A minibinder against the ribosomal RNA accumulation protein YceD

The surface covered by this 75-residue helical binder combined exposed helices, short strands and loops, with aromatic and aliphatic side chains set among charged ones. It belonged to the large ribosomal RNA subunit accumulation protein YceD, or possibly one domain of it, from a Candidatus Anoxychlamydiales bacterium. Every structure here, and every gain, loss or unchanged result, was computed rather than measured.

Target sequence: MENNLHIFIDRLKDNKEEIILDTLASKDLDIKNEKELIFRSPIELEAKAYRVSEELIINVNLKFRVSIPCKICNKLIEKDIEVKNLYIIESLENIKTFYDLKDEIKNLCFLQIPSYVECLDSCPSRQNIKNYFKEQKKENFPFSDLKE

Starting binder: GLEEVKEMLLEYLESDFAEEFAEGILSGMSDEELERFIDMLQEIIDYDKNPLDVILGGIFKNFVKMKLYKRRGMQ

Predicted structure:
């Protein structure tokens, strides 16, 4: 729901806090799954918004699960992402009626996803590829002093 | 060119698939440069005769695609 991610500024007057609790499908954030990154769960969002002076402060907690390929063997690895106490700080000067949280939540989700993962703490394929390289090197240079 | 990419792939293997090496290559590239890099890696995968280059090309291509996808998601 579009309005579930809108923080209406007039509701923050008199030291009021607005709380957004939502479970977002990836498509609600305009996220398309690709072979290289799959969102496996909805995104659990808790956001608490309040104003301090002329600033909008939003405390964000996120929880979701993704699949990412191993950097060596490309096998998909599930990763649980849970991050607490992320902060969004915006100047109220540029906000008329409401602040739309959608794009910043999407950015925060992608920021928290690791770029490089390896299966089993050390992927077995790592050594297999290195061994293959050694054997290929031996095969290519059995007569290295013969120049062809 | 493709020969330079194949040399980079061997260096990546020799670095023991170091993240710092891969990031050093990719961090300065624009989205368009990353797309062209993917195309070159795909050409190695499709036509190169050396199985090691094909294997390494496939590995690195997936990293480049992941980096491009993540970058585009963050806008």
């Amino acid at each position: 729901m579009e309005n579930n991610l809108h923080i209406f500024i007039d509701r923050l007057k008199d030291n009021k806090e607005e709380i957004i609790l939502d479970t977002l499908a990836s498509k609600d954030l305009d996220i398309k799954n690709e072979k290289e990154l799959i969102f496996r769960s909805p995104i659990e969002l808790e956001a608490k918004a309040y104003r301090v002076s002329e600033e909008l402060i939003i405390n964000v907690n996120l929880k979701f699960r993704v699949s990412i390929p191993c950097k060596i063997c490309n096998k998909l690895i599930e990763k649980d992402i849970e991050v607490k106490n992320l902060y969004i700080i915006e100047s109220l000067e540029n906000i008329k009626t409401f602040y739309d949280l959608k794009d910043e939540i999407k950015n925060l989700c992608f920021l928290q996803i690791p770029s490089y993962v390896e299966c089993l703490d050390s992927c077995p394929s790592r050594q297999n590829i290195k061994n293959y390289f050694k054997e290929q090197k031996k095969e290519n240079f059995p007569f290295s002093d013969l120049k062809e | 060119g493709l020969e330079e990419v194949k040399e980079m792939l061997l260096e990546y293997l020799e670095s023991d698939f170091a993240e710092e090496f891969a990031e050093g290559i990719l961090s300065g590239m624009s989205d368009e440069e990353l797309e062209r890099f993917i195309d070159m890696l795909q050409e190695i995968i499709d036509y190169d005769k050396n199985p090691l280059d094909v294997i390494l090309g496939g590995i690195f291509k997936n990293f480049v695609k992941m980096k491009l996808y993540k970058r585009r998601g963050m806008q």

Each step made one or more substitutions in the working design, the best binder up to that point, and was compared with it. Substitutions always refer to the binder.

Step 1. p.Leu52Trp, in helix 4, gave a poorer predicted binder. Leucine had nestled against target Tyr132, Phe133 and Gln136, whereas the tryptophan variant could not be placed reliably. The indole was probably too bulky for this helical surface, and leucine stayed.

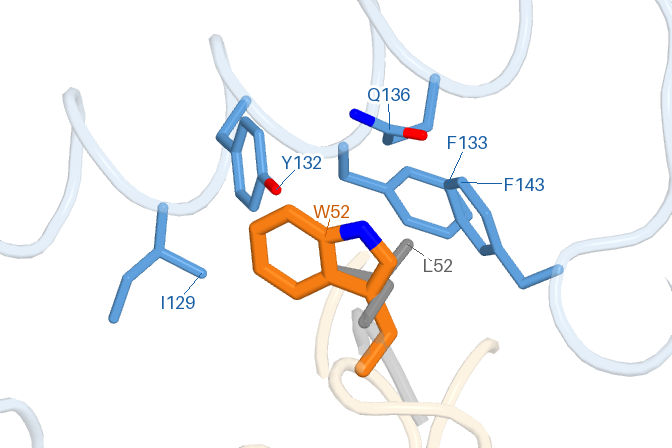
p.Leu52Trp near target Tyr132, Phe133 and Gln136, with the old side chain gray, the new one orange and target residues blue. These views use one predicted model apiece and draw its polar contacts as dashes; the text counts only contacts that most of the models share.

Step 2. p.Glu19Asp, in helix 2, was predicted to boost binding. Like glutamate, aspartate formed a salt bridge with target Lys71 and lay against Tyr116, while binder Lys70 gained a hydrogen bond to the backbone of target Phe110. The shorter acid may have held the same charge pair with less flexibility to lose. Asp19 entered the working design.

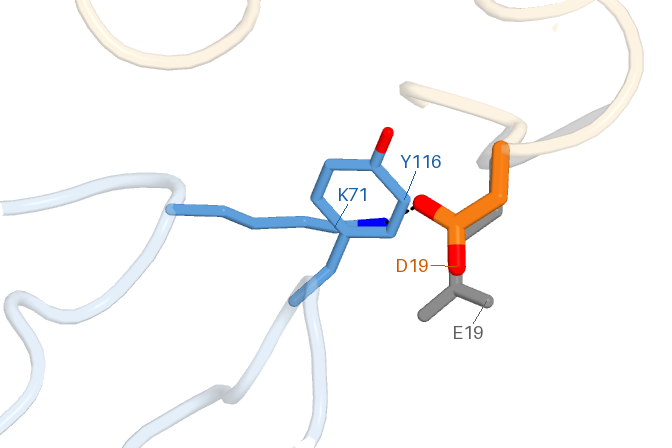
p.Glu19Asp with target Lys71 and Tyr116.

Step 3. The predicted effect of p.Pro51Leu, in helix 4, was strongly negative. Proline had only grazed target Tyr132, yet leucine left the complex without a dependable model. So light a contact did not explain the loss, and proline was retained.

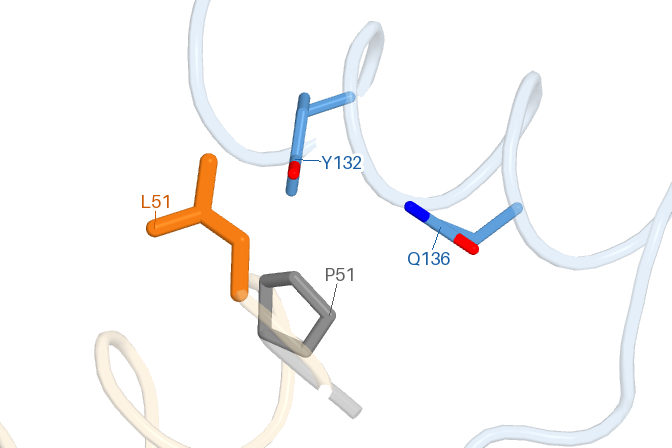
p.Pro51Leu with target Tyr132 and Gln136.

Step 4. Together, p.Leu13Ala in helix 1, p.Phe17Glu in the following loop and p.Pro51Met made a much poorer predicted binder. Leu13 had rested against target Lys130 and Phe133, and Phe17 against target Ile72, Arg126 and Ile129, with a backbone hydrogen bond to Lys71. No reliable arrangement emerged. Considerable nonpolar surface had been removed, but the blame could not be divided from this variant, which was discarded.

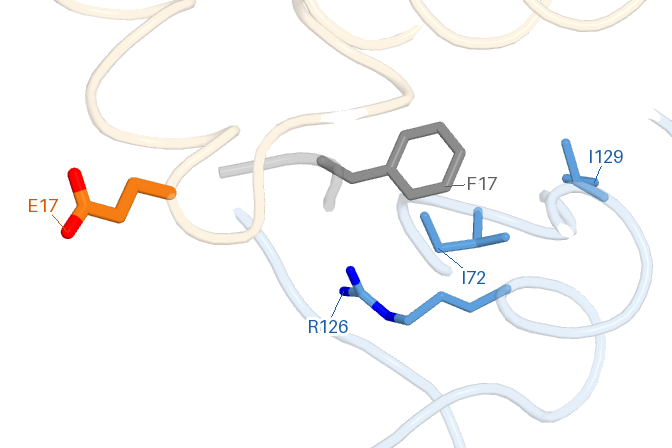
p.Phe17Glu, overlaid on the earlier pose, with target Ile72, Arg126 and Ile129.

Step 5. p.Pro51Phe was predicted to diminish binding sharply. An aromatic ring might in principle have stacked with target Tyr132, which proline merely brushed, but the variant found no convincing placement and was dropped.

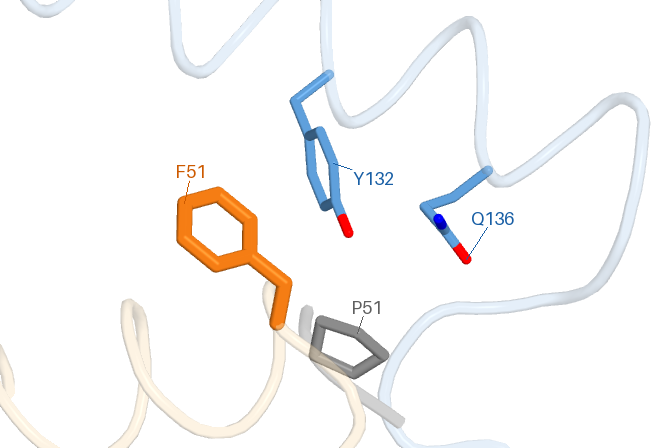
p.Pro51Phe beside target Tyr132 and Gln136.

Step 6. With p.Pro51His, the predicted effect was strongly negative. A smaller, polar ring in place of proline's light touch on target Tyr132 again left the binding mode uncertain. Proline stayed; it may have helped shape this part of helix 4 in a way these replacements could not.

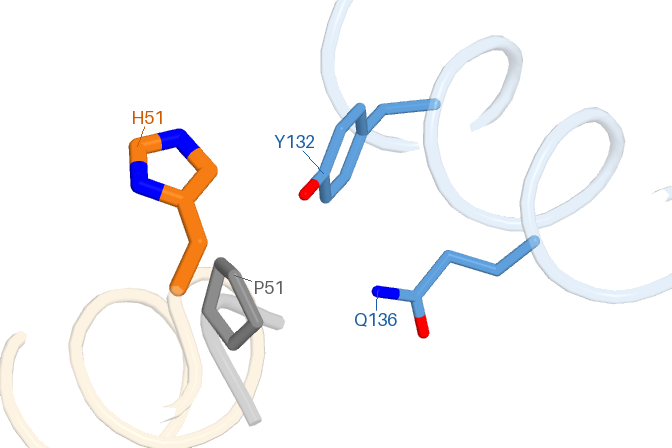
p.Pro51His, superimposed on the earlier pose, near target Tyr132 and Gln136.

Step 7. On its own, p.Phe17Glu produced a far poorer predicted binder and was rejected. The ring had lain among target Ile72, Ile129 and Arg126, and without it no trustworthy complex was obtained. Glutamate could in principle pair with arginine, but presumably could not replace a ring covering the isoleucines. This substitution alone could have accounted for step 4.

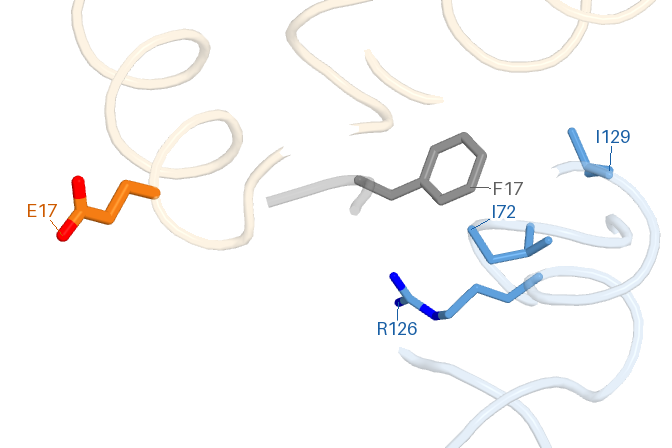
p.Phe17Glu on the earlier pose, among target Ile72, Arg126 and Ile129.

Step 8. Combining p.Asp19Met and p.Glu23Arg in helix 2 with p.Leu56Ile in helix 4 was predicted to diminish binding greatly. Asp19 had paired with target Lys71, Glu23 had hydrogen-bonded to target Tyr116, and Leu56 had just reached target Ile129. The variant's position was unresolved. Removing acids and adding a positive charge near the lysine was a plausible cause, though not isolated. None was kept.

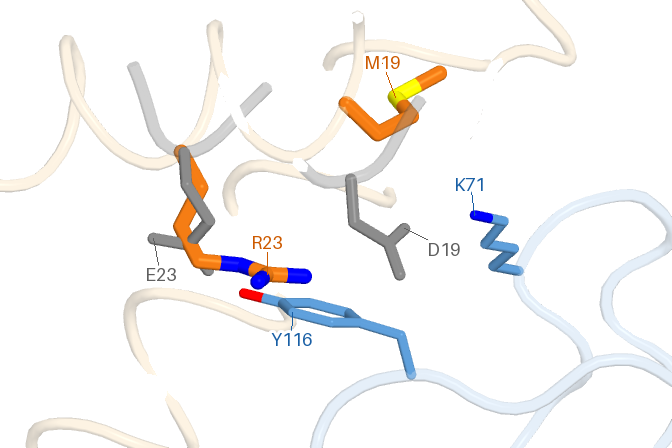
p.Asp19Met and p.Glu23Arg, overlaid on the earlier pose, with target Lys71 and Tyr116.

Step 9. p.Glu23Leu, with p.Asp31Ile in helix 3, gave a better predicted binder. Leucine gave up glutamate's hydrogen bond to target Tyr116 but still lay against it, a reasonable nonpolar partner for the ring. Binder position 31 made no persistent contact before or after. Along helix 4, Met66 traded target Glu36 for Pro69, and Tyr69 exchanged contacts with target Lys32 and Phe110 for a hydrogen bond to Glu36. Both substitutions were carried forward, their contributions unseparated.

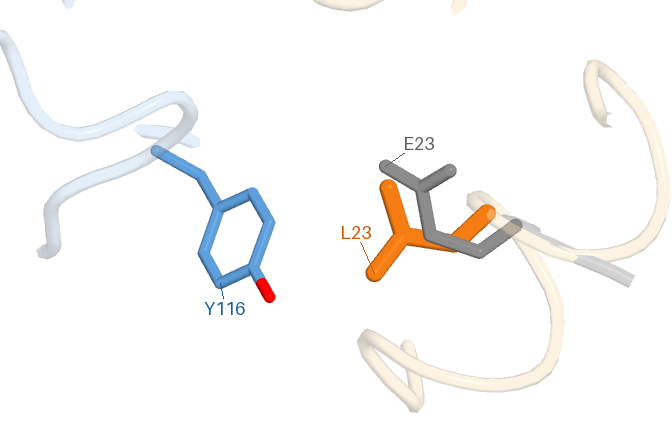
p.Glu23Leu beside target Tyr116.

Step 10. The predicted effect of p.Phe17Glu with p.Ile25Lys, in helix 2, was strongly negative. Glu17 lost the phenylalanine's hold on target Lys71, Ile72 and Arg126, while neither residue at binder position 25 engaged the target. The binder shifted, and its Asp16 lost the salt bridge and backbone hydrogen bond to target Arg126, suggesting that the ring had steadied the whole loop. The pair was discarded.

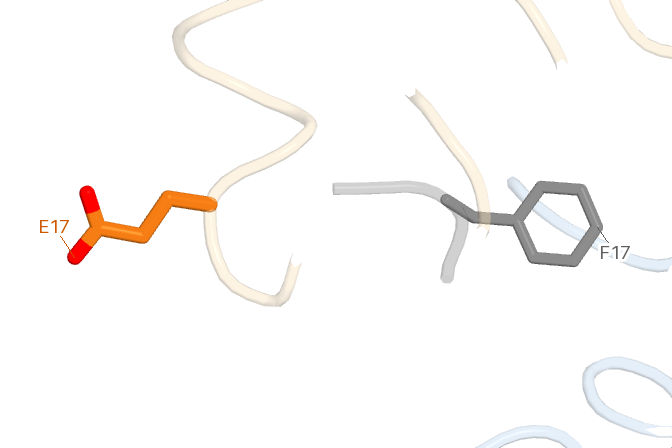
p.Phe17Glu, with the old binder laid onto the new pose and no target residue close enough to draw.

Step 11. p.Phe17Glu, joined by p.Asp53Leu and p.Met66Ile in helix 4, yielded a much poorer predicted binder. Glu17 again failed to engage, and binder Asp16 again lost its bonds to target Arg126. Binder position 53 had no lasting contact either way, while Ile66 gave up target Leu37 and reached Glu36 and Ser115. Given step 7, the missing ring was the likeliest cause. The working design was unchanged.

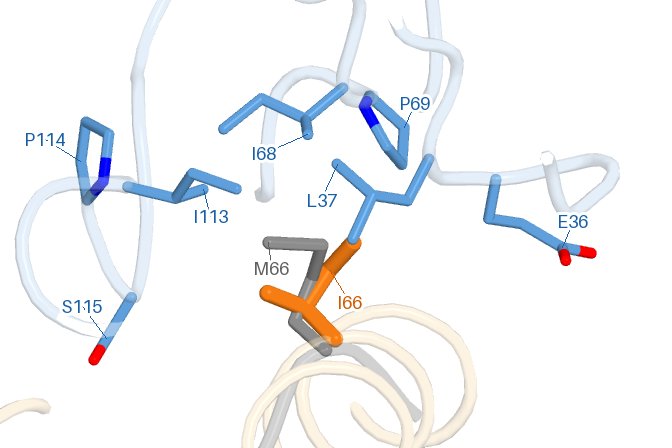
p.Met66Ile among target Glu36, Leu37, Ile68, Pro69 and Ser115.

Step 12. p.Gly73Leu, near the end of helix 4, was predicted to diminish binding markedly. Glycine had skimmed target Lys106, Asn107 and Phe110, and leucine pressed more fully against Lys106 and Phe110. Despite some other gains, binder Asn62 lost its packing with target Asn74, Met66 with target Ile68, and Asn50 its hydrogen bond to target Gln136. The added bulk may have levered the helix out of position, and glycine stayed.

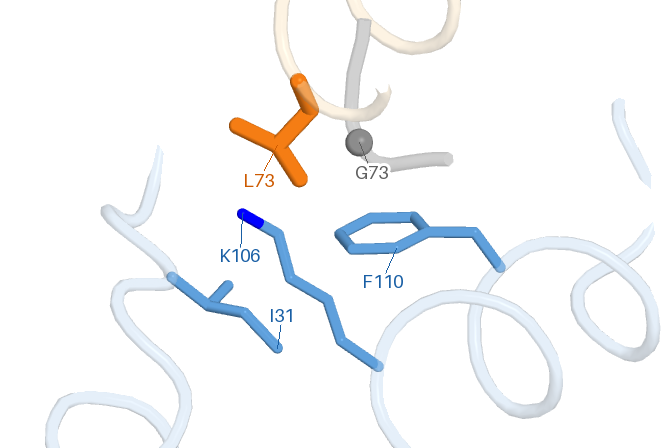
p.Gly73Leu with target Ile31, Lys106 and Phe110.

Step 13. For p.Met66Ile alone, the predicted effect was positive. Methionine had touched target Leu37, Ile68 and Pro69; isoleucine released Leu37, kept the others and added Glu36 and Ser115. Binder Asn62 also reached target Pro69. A compact, branched side chain apparently suited this largely nonpolar patch, a benefit hidden in step 11. Ile66 joined the working design.

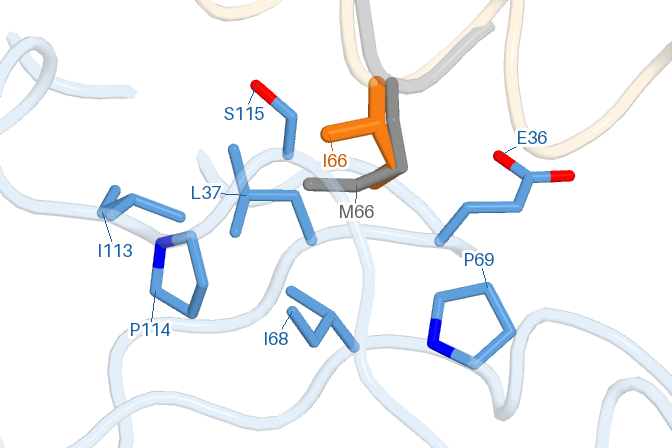
p.Met66Ile with target Glu36, Leu37, Ile68, Pro69 and Ser115.

Step 14. p.Gly58Lys, in helix 4, made a poorer predicted binder. The glycine backbone had hydrogen-bonded to target Asn74, whereas lysine found no stable partner, and binder Phe17 lost touch with target Ile129. Having no side chain may have allowed the close backbone approach, so glycine was retained.

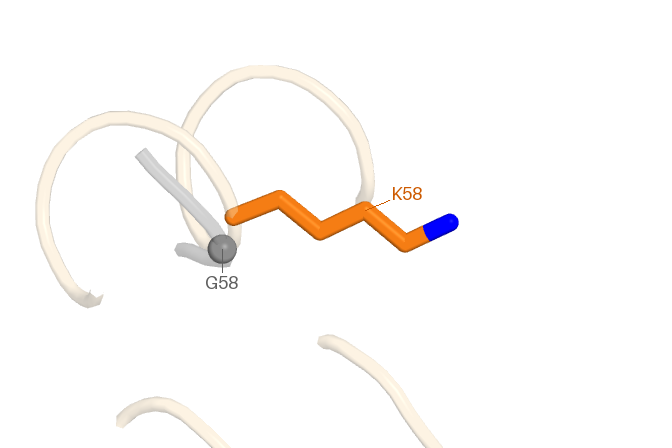
p.Gly58Lys, with no target residue near enough to be drawn.

Step 15. The predicted effect of p.Glu14Arg, in helix 1, was essentially neutral. Both side chains only brushed target Phe133, which probably explained why reversing the charge mattered so little. Glutamate remained.

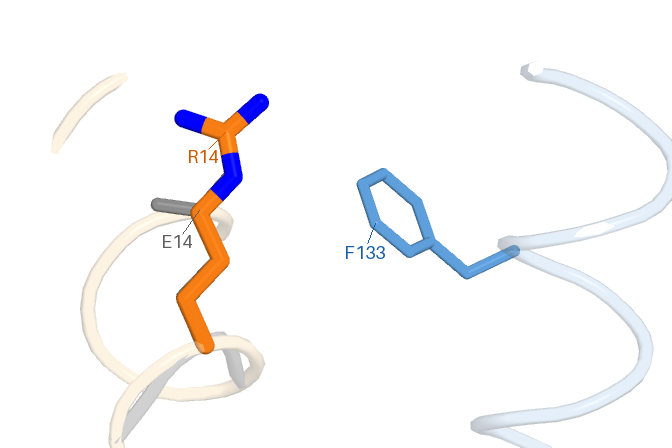
p.Glu14Arg near target Phe133.

Step 16. p.Gly24Ala in helix 2, with p.Pro51Met and p.Val64Thr in helix 4, was predicted to diminish binding severely. Only Pro51 had consistently met the target, at Tyr132, and the variant gave no credible complex. Changes in the binder's own packing could have contributed, but the contacts singled out no cause. All were set aside.

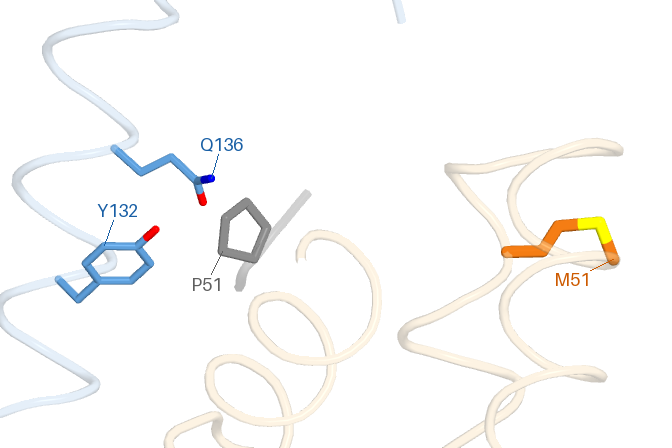
p.Pro51Met, overlaid on the earlier pose, with target Tyr132 and Gln136.

Step 17. p.Asp19Glu, p.Leu52Ile and p.Met74Leu, the last at the end of helix 4, gave a poorer predicted binder. Glu19 still touched target Tyr116 but lost its hydrogen bond there and the salt bridge to Lys71. Ile52 kept target Tyr132 and Phe133 but not Gln136, while Leu74 preserved methionine's contacts with target Asn107, Phe110 and Leu111. The loss agreed with step 2's preference for aspartate, without isolating it, and the variant was dropped.

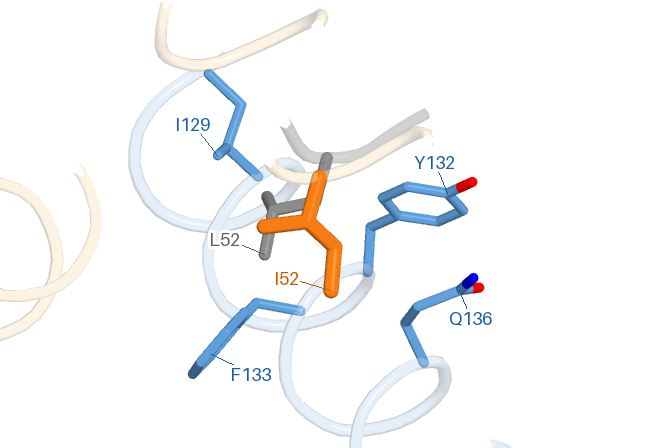
p.Leu52Ile with target Ile129, Tyr132, Phe133 and Gln136.

Step 18. p.Leu13Ala and p.Pro51Met, with p.Phe63Ile in helix 4, were predicted to boost binding. Ala13 relinquished target Lys130 and Phe133, Met51 kept proline's contact with target Tyr132, and Ile63 held target Tyr116 while adding Lys71. Binder Glu14 now met target Phe133 and formed a salt bridge with Lys137, and binder Ala22 reached target Tyr116, although some helix 4 contacts lapsed. Smaller side chains may have let the helices settle differently. All three were adopted without individual credit, showing that proline was dispensable in this setting.

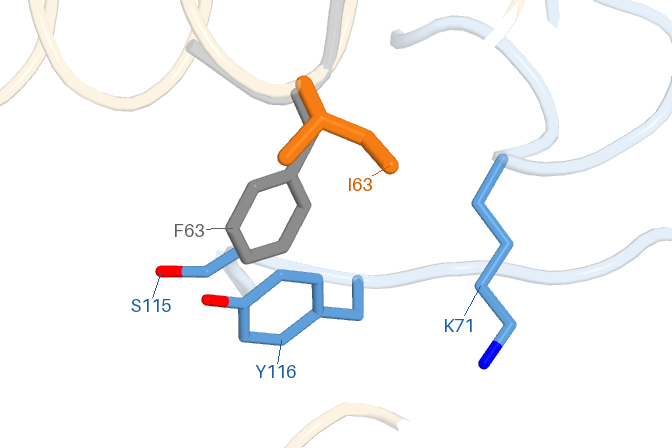
p.Phe63Ile with target Lys71, Ser115 and Tyr116.

Step 19. p.Leu52Val left predicted binding about the same. Valine kept target Phe133 and Gln136 but lost Tyr132. Binder Ala13, Ile55 and Leu56 took up contact with target Phe133 as Leu10 and Glu14 withdrew, and Glu14's salt bridge lapsed. These exchanges seemed to cancel, and leucine stayed.

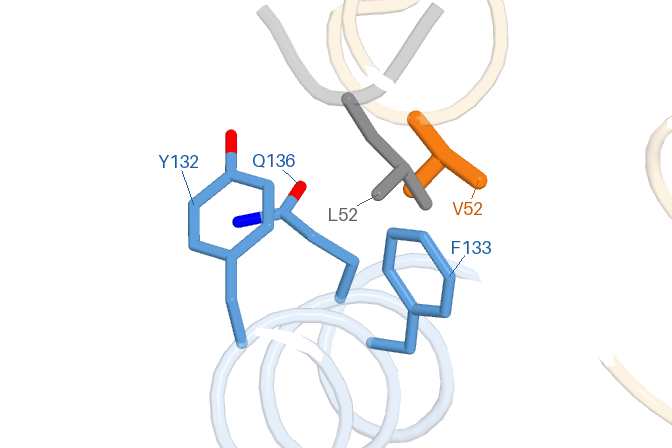
p.Leu52Val with target Tyr132, Phe133 and Gln136.

The best design came from step 18 and was a far better predicted binder than the start, with a confidently modelled interface. It carried p.Leu13Ala, p.Glu19Asp, p.Glu23Leu, p.Asp31Ile, p.Pro51Met, p.Phe63Ile and p.Met66Ile.

Final binder: GLEEVKEMLLEYAESDFADEFALGILSGMSIEELERFIDMLQEIIDYDKNMLDVILGGIFKNIVKIKLYKRRGMQ

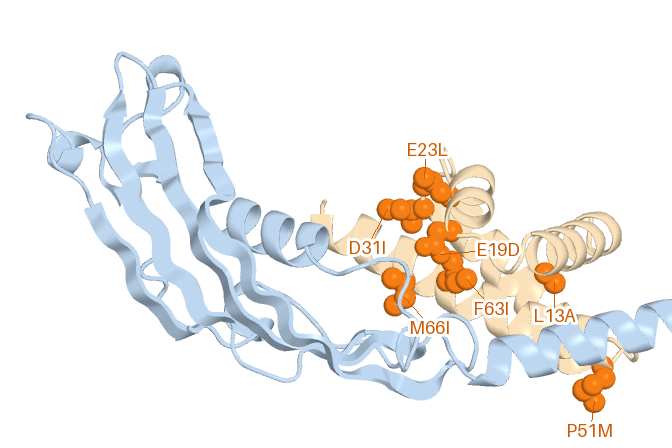
The whole final complex, with the target pale blue, the binder pale orange and side chains differing from the start as orange spheres.

Against this target, the predictions favored phenylalanine at binder position 17, covering target Ile72, Arg126 and Ile129, flanked by acids: Asp16 for target Arg126 and Lys130, and the short Asp19 for target Lys71. Along helix 4 they favored moderate aliphatic side chains, with leucine or valine at 52 against target Phe133 and isoleucine at 66 against target Ile68 and Pro69. Binder Leu23 and Ile63, beside target Tyr116, were supported only in combinations. Binder Asn62, Lys65, Tyr69 and Lys70 supplied polar links to target Asn74, Glu36 and Ser115, but were never varied.

The predictions argued against glutamate at binder position 17, tryptophan at 52, and long side chains in place of Gly58 or Gly73. Binder Pro51 called for caution: every single replacement tried fared badly, and methionine was favored only alongside p.Leu13Ala and p.Phe63Ile.